User: The target is a DUF4097 family beta strand repeat-containing protein from Streptomyces.

Target sequence: MPTIRLIEAFVTLPAGSSLAVVTTSADTTVYGDLARLSVHSVSGDVTAQTVRVLETDTTSGDIAAETVTGELAARSVSGDVQVFSYQGDTANATTVSGDISLSATAQATGFITANSVSGDVHVTGAGHLTPRVHSVSGYALAH

Starting nanobody, numbered sequentially: EVQLVESGGGVVQPGGSLRLSCVASRISVSKNAMAWYRQTPGNQRDWLATILKSGKLMYADSVKGRFTVSRDNAKNTVYLQMNSLRPEDTALYYCRDVKYNYWGQGTLVTVSS

Computed backbone of the complex, before any changes:
Amino acid sequence: MPTIRLIEAFVTLPAGSSLAVVTTSADTTVYGDLARLSVHSVSGDVTAQTVRVLETDTTSGDIAAETVTGELAARSVSGDVQVFSYQGDTANATTVSGDISLSATAQATGFITANSVSGDVHVTGAGHLTPRVHSVSGYALAH
Amino acid sequence: EVQLVESGGGVVQPGGSLRLSCVASRISVSKNAMAWYRQTPGNQRDWLATILKSGKLMYADSVKGRFTVSRDNAKNTVYLQMNSLRPEDTALYYCRDVKYNYWGQGTLVTVSS
């Protein structure tokens, strides 16, 4: 009896497309530029290169983006949230035990809110903004 | 304080290979996302490759298929294996700890005939 142990889907989209993905455990990996990426997963990781609007919700999957240019809305229970270059106008990141790291550039505007219960929260490059960072029992720092 | 020390740069002919190393101290490379960047004079640093905490890998289009990032947790070291090198790969190569945003001092790679 044949068994399929791993199924991978490869999709090519025009630059500036939008994509919505719902998985249980499959990872989502995006190269190139999207206007919107929306991912809902239990344990699947989300990795993206450049996205204007990143909207993600995981239980244990990690969320990583090289560049977010407009809006970040990321929620996880135990997965980490990492944005290497944030240039947007609204960021909200919330975890229970996952860590949050967000490196803002000079182009970033508006509001950055990052909260965890026990994860560490680091927002860097946001000296021109007033980020709201908090962790109940973890370490929280904005500078 | 976190320290990242790159090594393995040098001069190589087009088509050649080099392996860069980044030894980390005071952080664990298995518990942070680690990334490689490069910089040519007068330009901003370009992202090349990332290895996430989970071990998941990401590559920029310009190096995909030619470069491979990996890590050795016992040696607390991240590697960049560079194959099929081209003159446009000539740059100063940096390792970065993404969580705390620390950078190494860089190692120079020159690809010339």
């Amino acid at each position: 009896m044949p068994t399929i142990r791993l199924i991978e889907a490869f999709v090519t989209l025009p630059a500036g497309s939008s994509l919505a993905v719902v998985t249980t455990s499959a990872d989502t990996t995006v190269y190139g530029d999207l206007a919107r990426l929306s991912v809902h997963s239990v344990s699947g990781d989300v990795t993206a290169q450049t996205v204007r609007v990143l909207e993600t919700d995981t239980t244990s999957g990690d969320i990583a983006a090289e560049t977010v240019t407009g809006e970040l809305a990321a929620r996880s229970v135990s997965g980490d949230v990492q944005v290497f270059s944030y240039q947007g106008d609204t960021a909200n990141a919330t975890t229970v035990s996952g860590d949050i790291s967000l490196s803002a550039t000079a182009q970033a505007t508006g509001f950055i809110t990052a909260n965890s219960v026990s994860g560490d929260v680091h927002v860097t490059g946001a000296g021109h903004l007033t980020p709201r960072v908090h962790s109940v029992s973890g370490y929280a720092l904005a500078h | 304080e976190v320290q990242l020390v790159e090594s393995g740069g040098g001069v190589v002919q087009p088509g050649g290979s080099l392996r860069l190393s980044c030894v980390a101290s005071r952080i664990s490379v298995s518990k942070n996302a680690m990334a490689w960047y490069r910089q040519t004079p007068g330009n901003q640093r370009d992202w090349l490759a990332t290895i996430l905490k989970s071990g998941k890998l990401m590559y920029a289009d310009s190096v995909k298929g030619r470069f491979t990032v990996s890590r050795d947790n016992a040696k607390n070291t991240v590697y960049l294996q560079m194959n099929s090198l081209r003159p446009e790969d000539t740059a100063l190569y940096y390792c970065r700890d993404v969580k705390y945003n620390y950078w190494g001092q860089g190692t120079l790679v020159t690809v010339s005939s």

Advisor: Nothing here is measured in a lab: the structures are computed, and each effect is judged from the predicted interface.

User: What does A33L in the nanobody's CDR1 do?

Advisor: A33L is predicted to bind far more weakly. The alanine only grazes target Q82 and F84, and the mutant has no reliable placement on the target. There may be too little room for leucine.

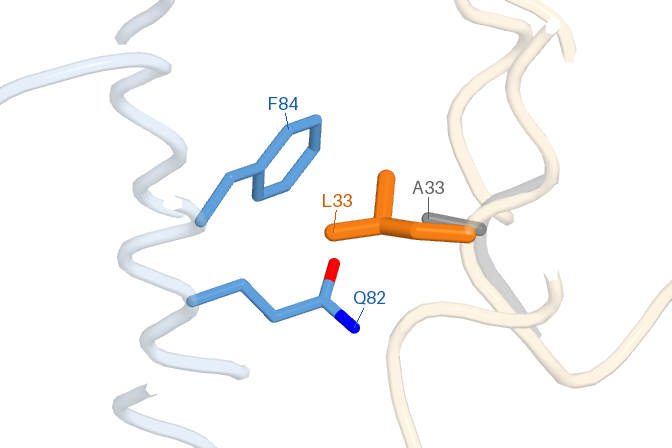
A33L overlaid on the earlier pose near target Q82 and F84, with the old side chain gray, the new one orange and target residues blue. Dashes in these pictures mark polar contacts in a single prediction; the text counts only contacts that most of the models share.

User: And L52D in CDR2?

Advisor: L52D comes out far behind in the prediction. The leucine rests against target A64, while aspartate leaves the binding mode uncertain. Putting a charge into a nonpolar contact is probably costly.

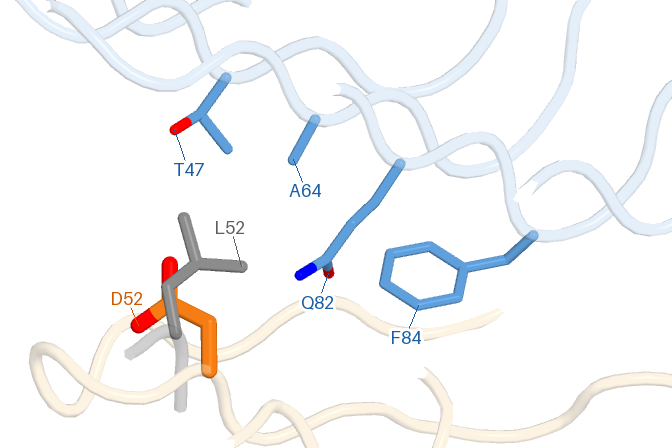
L52D with target T47, A64, Q82 and F84.

User: How does N101H in CDR3 fare?

Advisor: N101H is predicted to diminish binding sharply. The asparagine lightly brushes target S103 and T124, and no dependable complex emerges with histidine. Such faint contacts do not explain so large a loss.

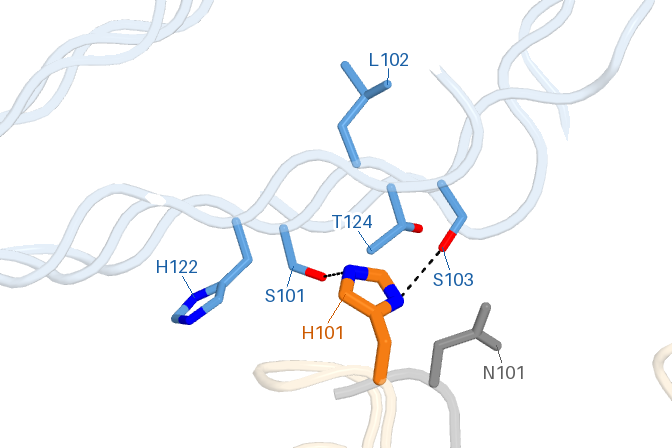
N101H with target S101, L102, S103, H122 and T124.

User: What about K99T, in the same loop?

Advisor: K99T is predicted to bind more tightly and becomes the best design so far. Lysine's salt bridges to target D99 and D120 give way to a backbone hydrogen bond with target S101. Elsewhere, binder M58 shifts from target A48 to F84, binder Y59 gains a backbone hydrogen bond to target Q49, and binder Y37 loses its hydrogen bond to target E66. The benefit may come from this wider resettling.

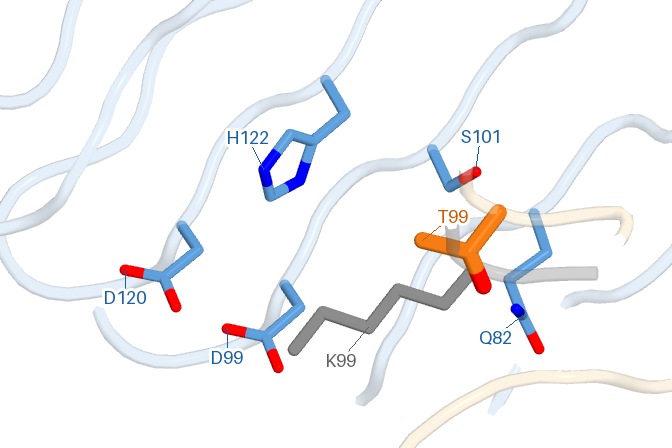
K99T with target Q82, D99, S101, D120 and H122.

User: With T99 kept, what does L52Y do?

Advisor: The prediction puts L52Y far behind. Leucine now lies against target A64 and F84, and tyrosine yields no convincing arrangement. Its rigid ring may fit that patch poorly.

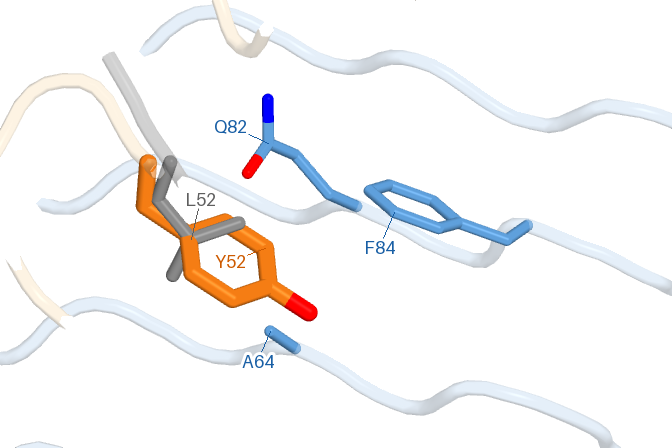
L52Y with target A64, Q82 and F84.

User: How about A33I?

Advisor: A33I is predicted to diminish binding greatly. Alanine just reaches target Q82, and the isoleucine mutant cannot be placed with confidence. Together with A33L, this suggests the position needs to stay small.

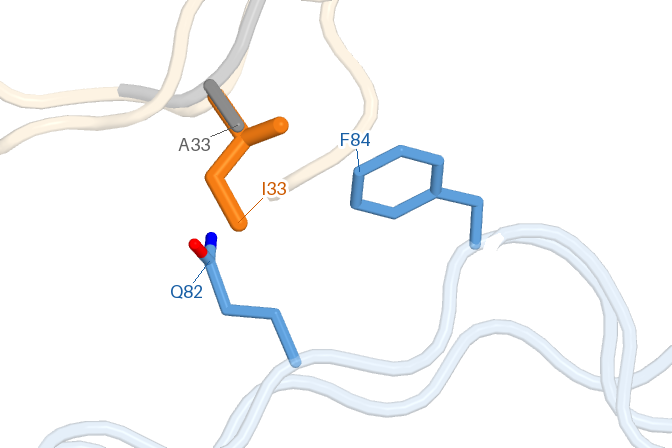
A33I overlaid on the earlier pose beside target Q82 and F84.

User: What happens with R96V in CDR3?

Advisor: R96V is predicted to bind much more weakly. Arginine hydrogen-bonds to target S103 and the backbone of target F84, whereas the mutant finds no clear pose. Valine's short side chain cannot donate hydrogen bonds, which likely accounts for the loss.

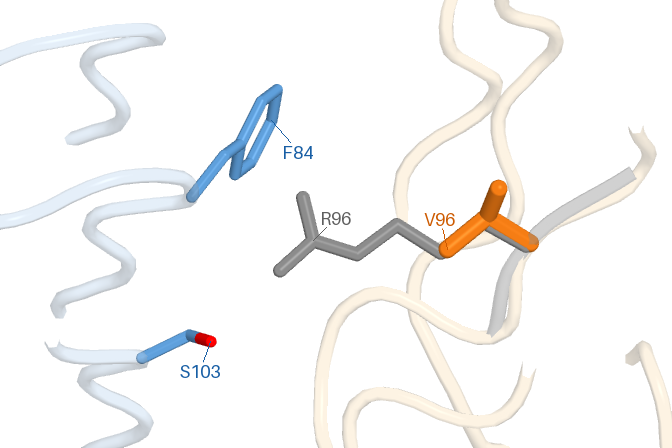
R96V overlaid on the earlier pose beside target F84 and S103.

User: And L52F?

Advisor: L52F comes out far behind in the prediction. Leucine's packing against target A64 and F84 gives way to an uncertain pose. Phenylalanine has no hydroxyl, so the trouble it shares with tyrosine is probably ring size or shape.

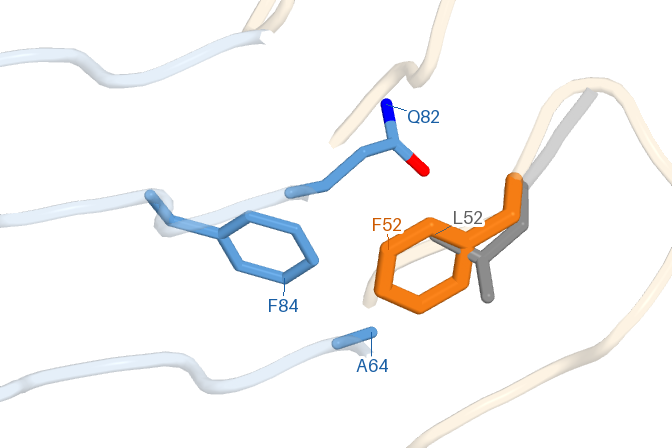
L52F overlaid on the earlier pose beside target A64, Q82 and F84.

User: What does S54K in CDR2 do?

Advisor: S54K is predicted to boost binding, and it joins K99T in the best design so far. Serine scarcely meets target D62, but lysine lies against it and forms a salt bridge. Its reach and positive charge plausibly suit this acidic loop. Binder M58 also gains contact with target A64, while binder Y59 loses its backbone hydrogen bond to target Q49.

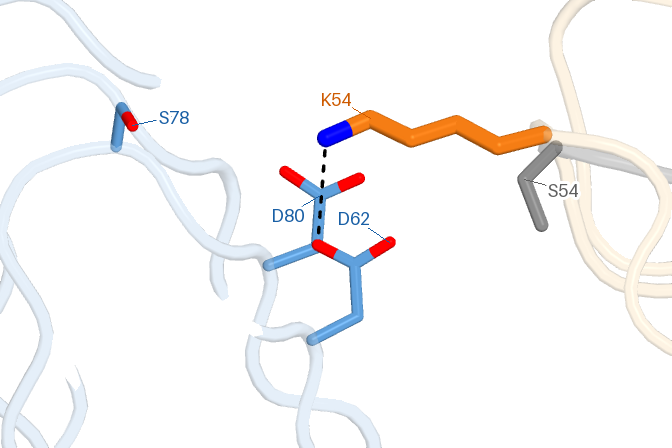
S54K with target D62, S78 and D80.

User: How does N101K compare with that design?

Advisor: N101K is predicted to bind far more weakly. Asparagine sits against target T124, and with lysine there is no trustworthy pose. As histidine also fares badly, a larger side chain may be hard to accommodate here.

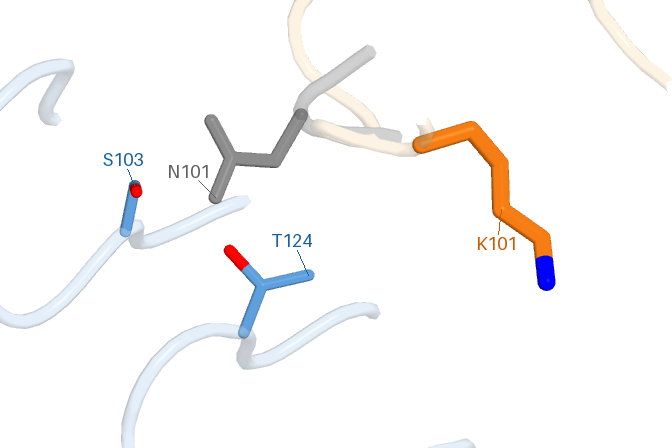
N101K overlaid on the earlier pose beside target S103 and T124.

User: What about K53Y in CDR2?

Advisor: In the prediction, K53Y falls far behind. Lysine forms salt bridges with target D80 and D99, and the mutant's placement is unresolved. Neutral tyrosine cannot replace those charge pairs, a likely reason for the drop.

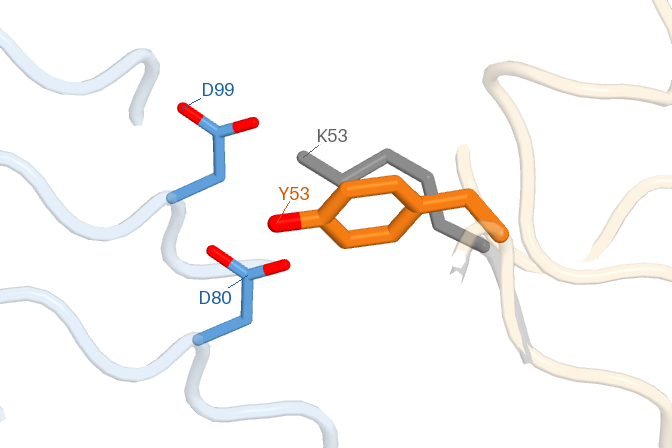
K53Y overlaid on the earlier pose beside target D80 and D99.

User: And Y100L in CDR3?

Advisor: Y100L leaves predicted binding about the same, so the tyrosine stays. Either side chain leans on target H122, and in the mutant binder Y59 regains its backbone hydrogen bond to target Q49. An aromatic ring seems unnecessary at this position.

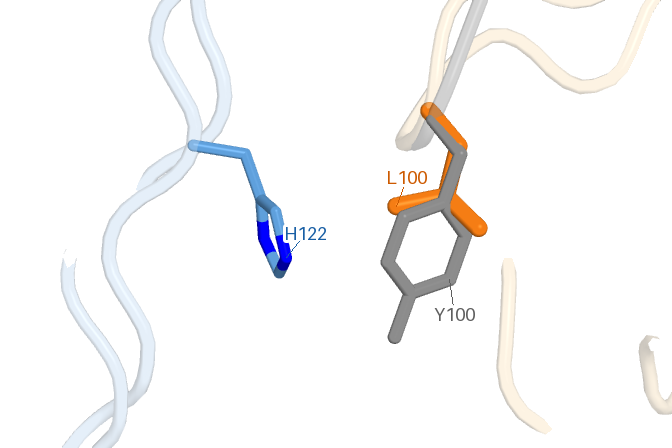
Y100L with target H122.

User: What does V98G, also in CDR3, do?

Advisor: V98G is predicted to bind much more tightly and is carried into the best design so far. Valine presses on target F84, whereas glycine makes a backbone hydrogen bond to target Q82. Binder A33 now packs against target Q82 and F84, and binder A35 against F84. Binder L52 and M58 lose contact with F84, and M58 also leaves target A64. Removing the side chain appears to let F84 settle against the alanines.

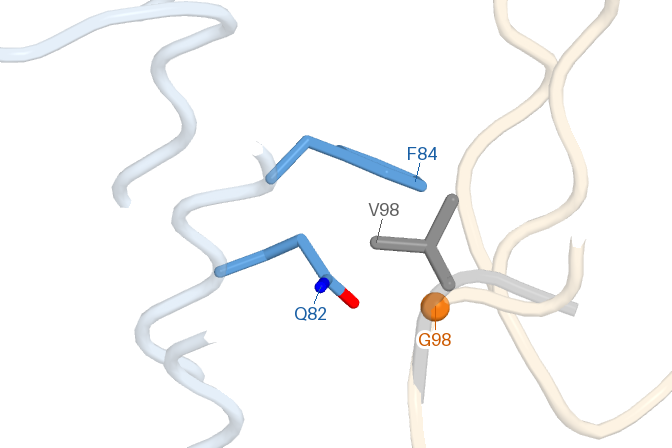
V98G with target Q82 and F84.

User: With G98 in place, how does N101T fare?

Advisor: N101T comes out roughly level in the prediction and is not kept. Asparagine rests on target T124, while threonine hydrogen-bonds to target S103 and T124. Binder A33 loses its contact with target Q82. A compact polar residue seems acceptable here, though the new bonds bring no clear gain.

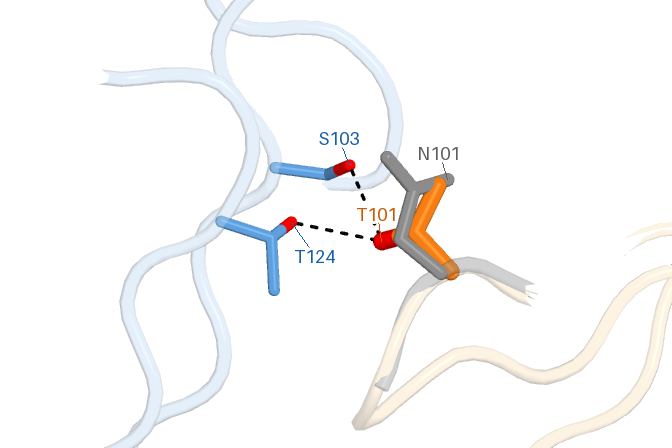
N101T with target S103 and T124.

User: What about L52W?

Advisor: L52W is predicted to bind more weakly, so leucine stays. Leucine contacts target A64, while tryptophan spreads over target T47, A64, A65, E66, Q82 and F84. Binder T50 and K56 gain hydrogen bonds to target E66 and T29 respectively, and binder K54 gains a salt bridge to target D45. However, binder A33 and Y37 lose their packing against target Q82 and E66 respectively, and binder K53 loses its salt bridge to target D99. The bulky ring may disturb interactions worth more than those it adds.

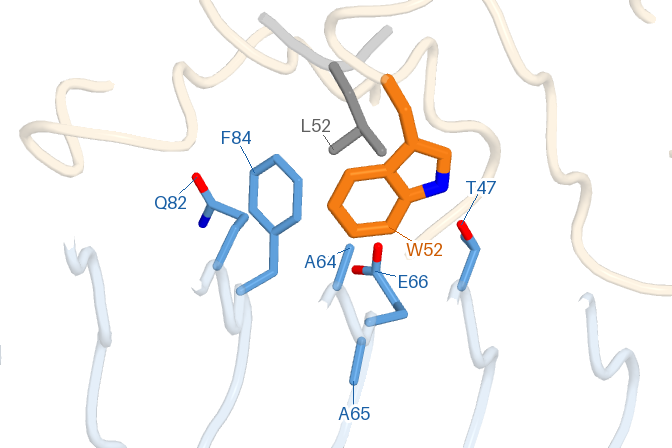
L52W with target T47, A64, A65, E66, Q82 and F84.

User: Which design is best overall, and what does this target want from a binder?

Advisor: The best carries S54K, V98G and K99T, and is predicted to bind far more tightly than the starting nanobody.

Final sequence: EVQLVESGGGVVQPGGSLRLSCVASRISVSKNAMAWYRQTPGNQRDWLATILKKGKLMYADSVKGRFTVSRDNAKNTVYLQMNSLRPEDTALYYCRDGTYNYWGQGTLVTVSS

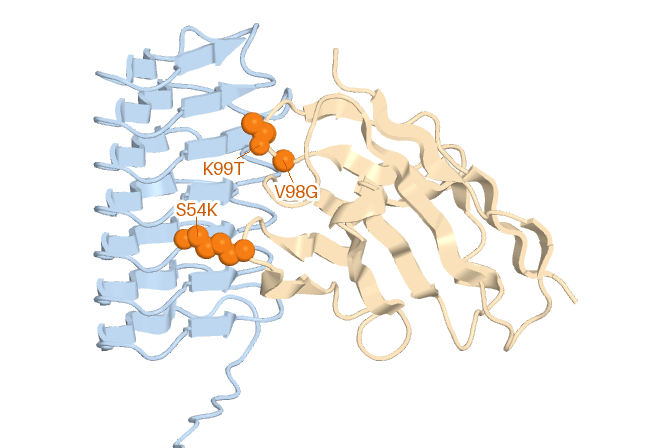
The final complex, with the target pale blue, the binder pale orange and side chains that differ from the start as orange spheres.

The predictions favor small binder residues around target Q82 and F84, namely A33, A35 and G98, with binder R96 hydrogen-bonding to the backbone of F84. They also favor positive charge in CDR2, where K53 pairs with target D80 and D99, and K54 with target D62. Leucine is preferred at binder position 52, against target A64. Near target H122 and T124, they favor threonine over lysine at binder position 99, tyrosine or leucine at 100, and a compact polar residue at 101.

Other modelled contacts are untested by mutation, including binder K56 with target D27 and D45, and framework Y37 and W47 with target E66.

The binder changes to avoid are bulk at 33, aspartate or aromatic rings at 52, histidine or lysine at 101, and giving up the basic side chains at 53 and 96.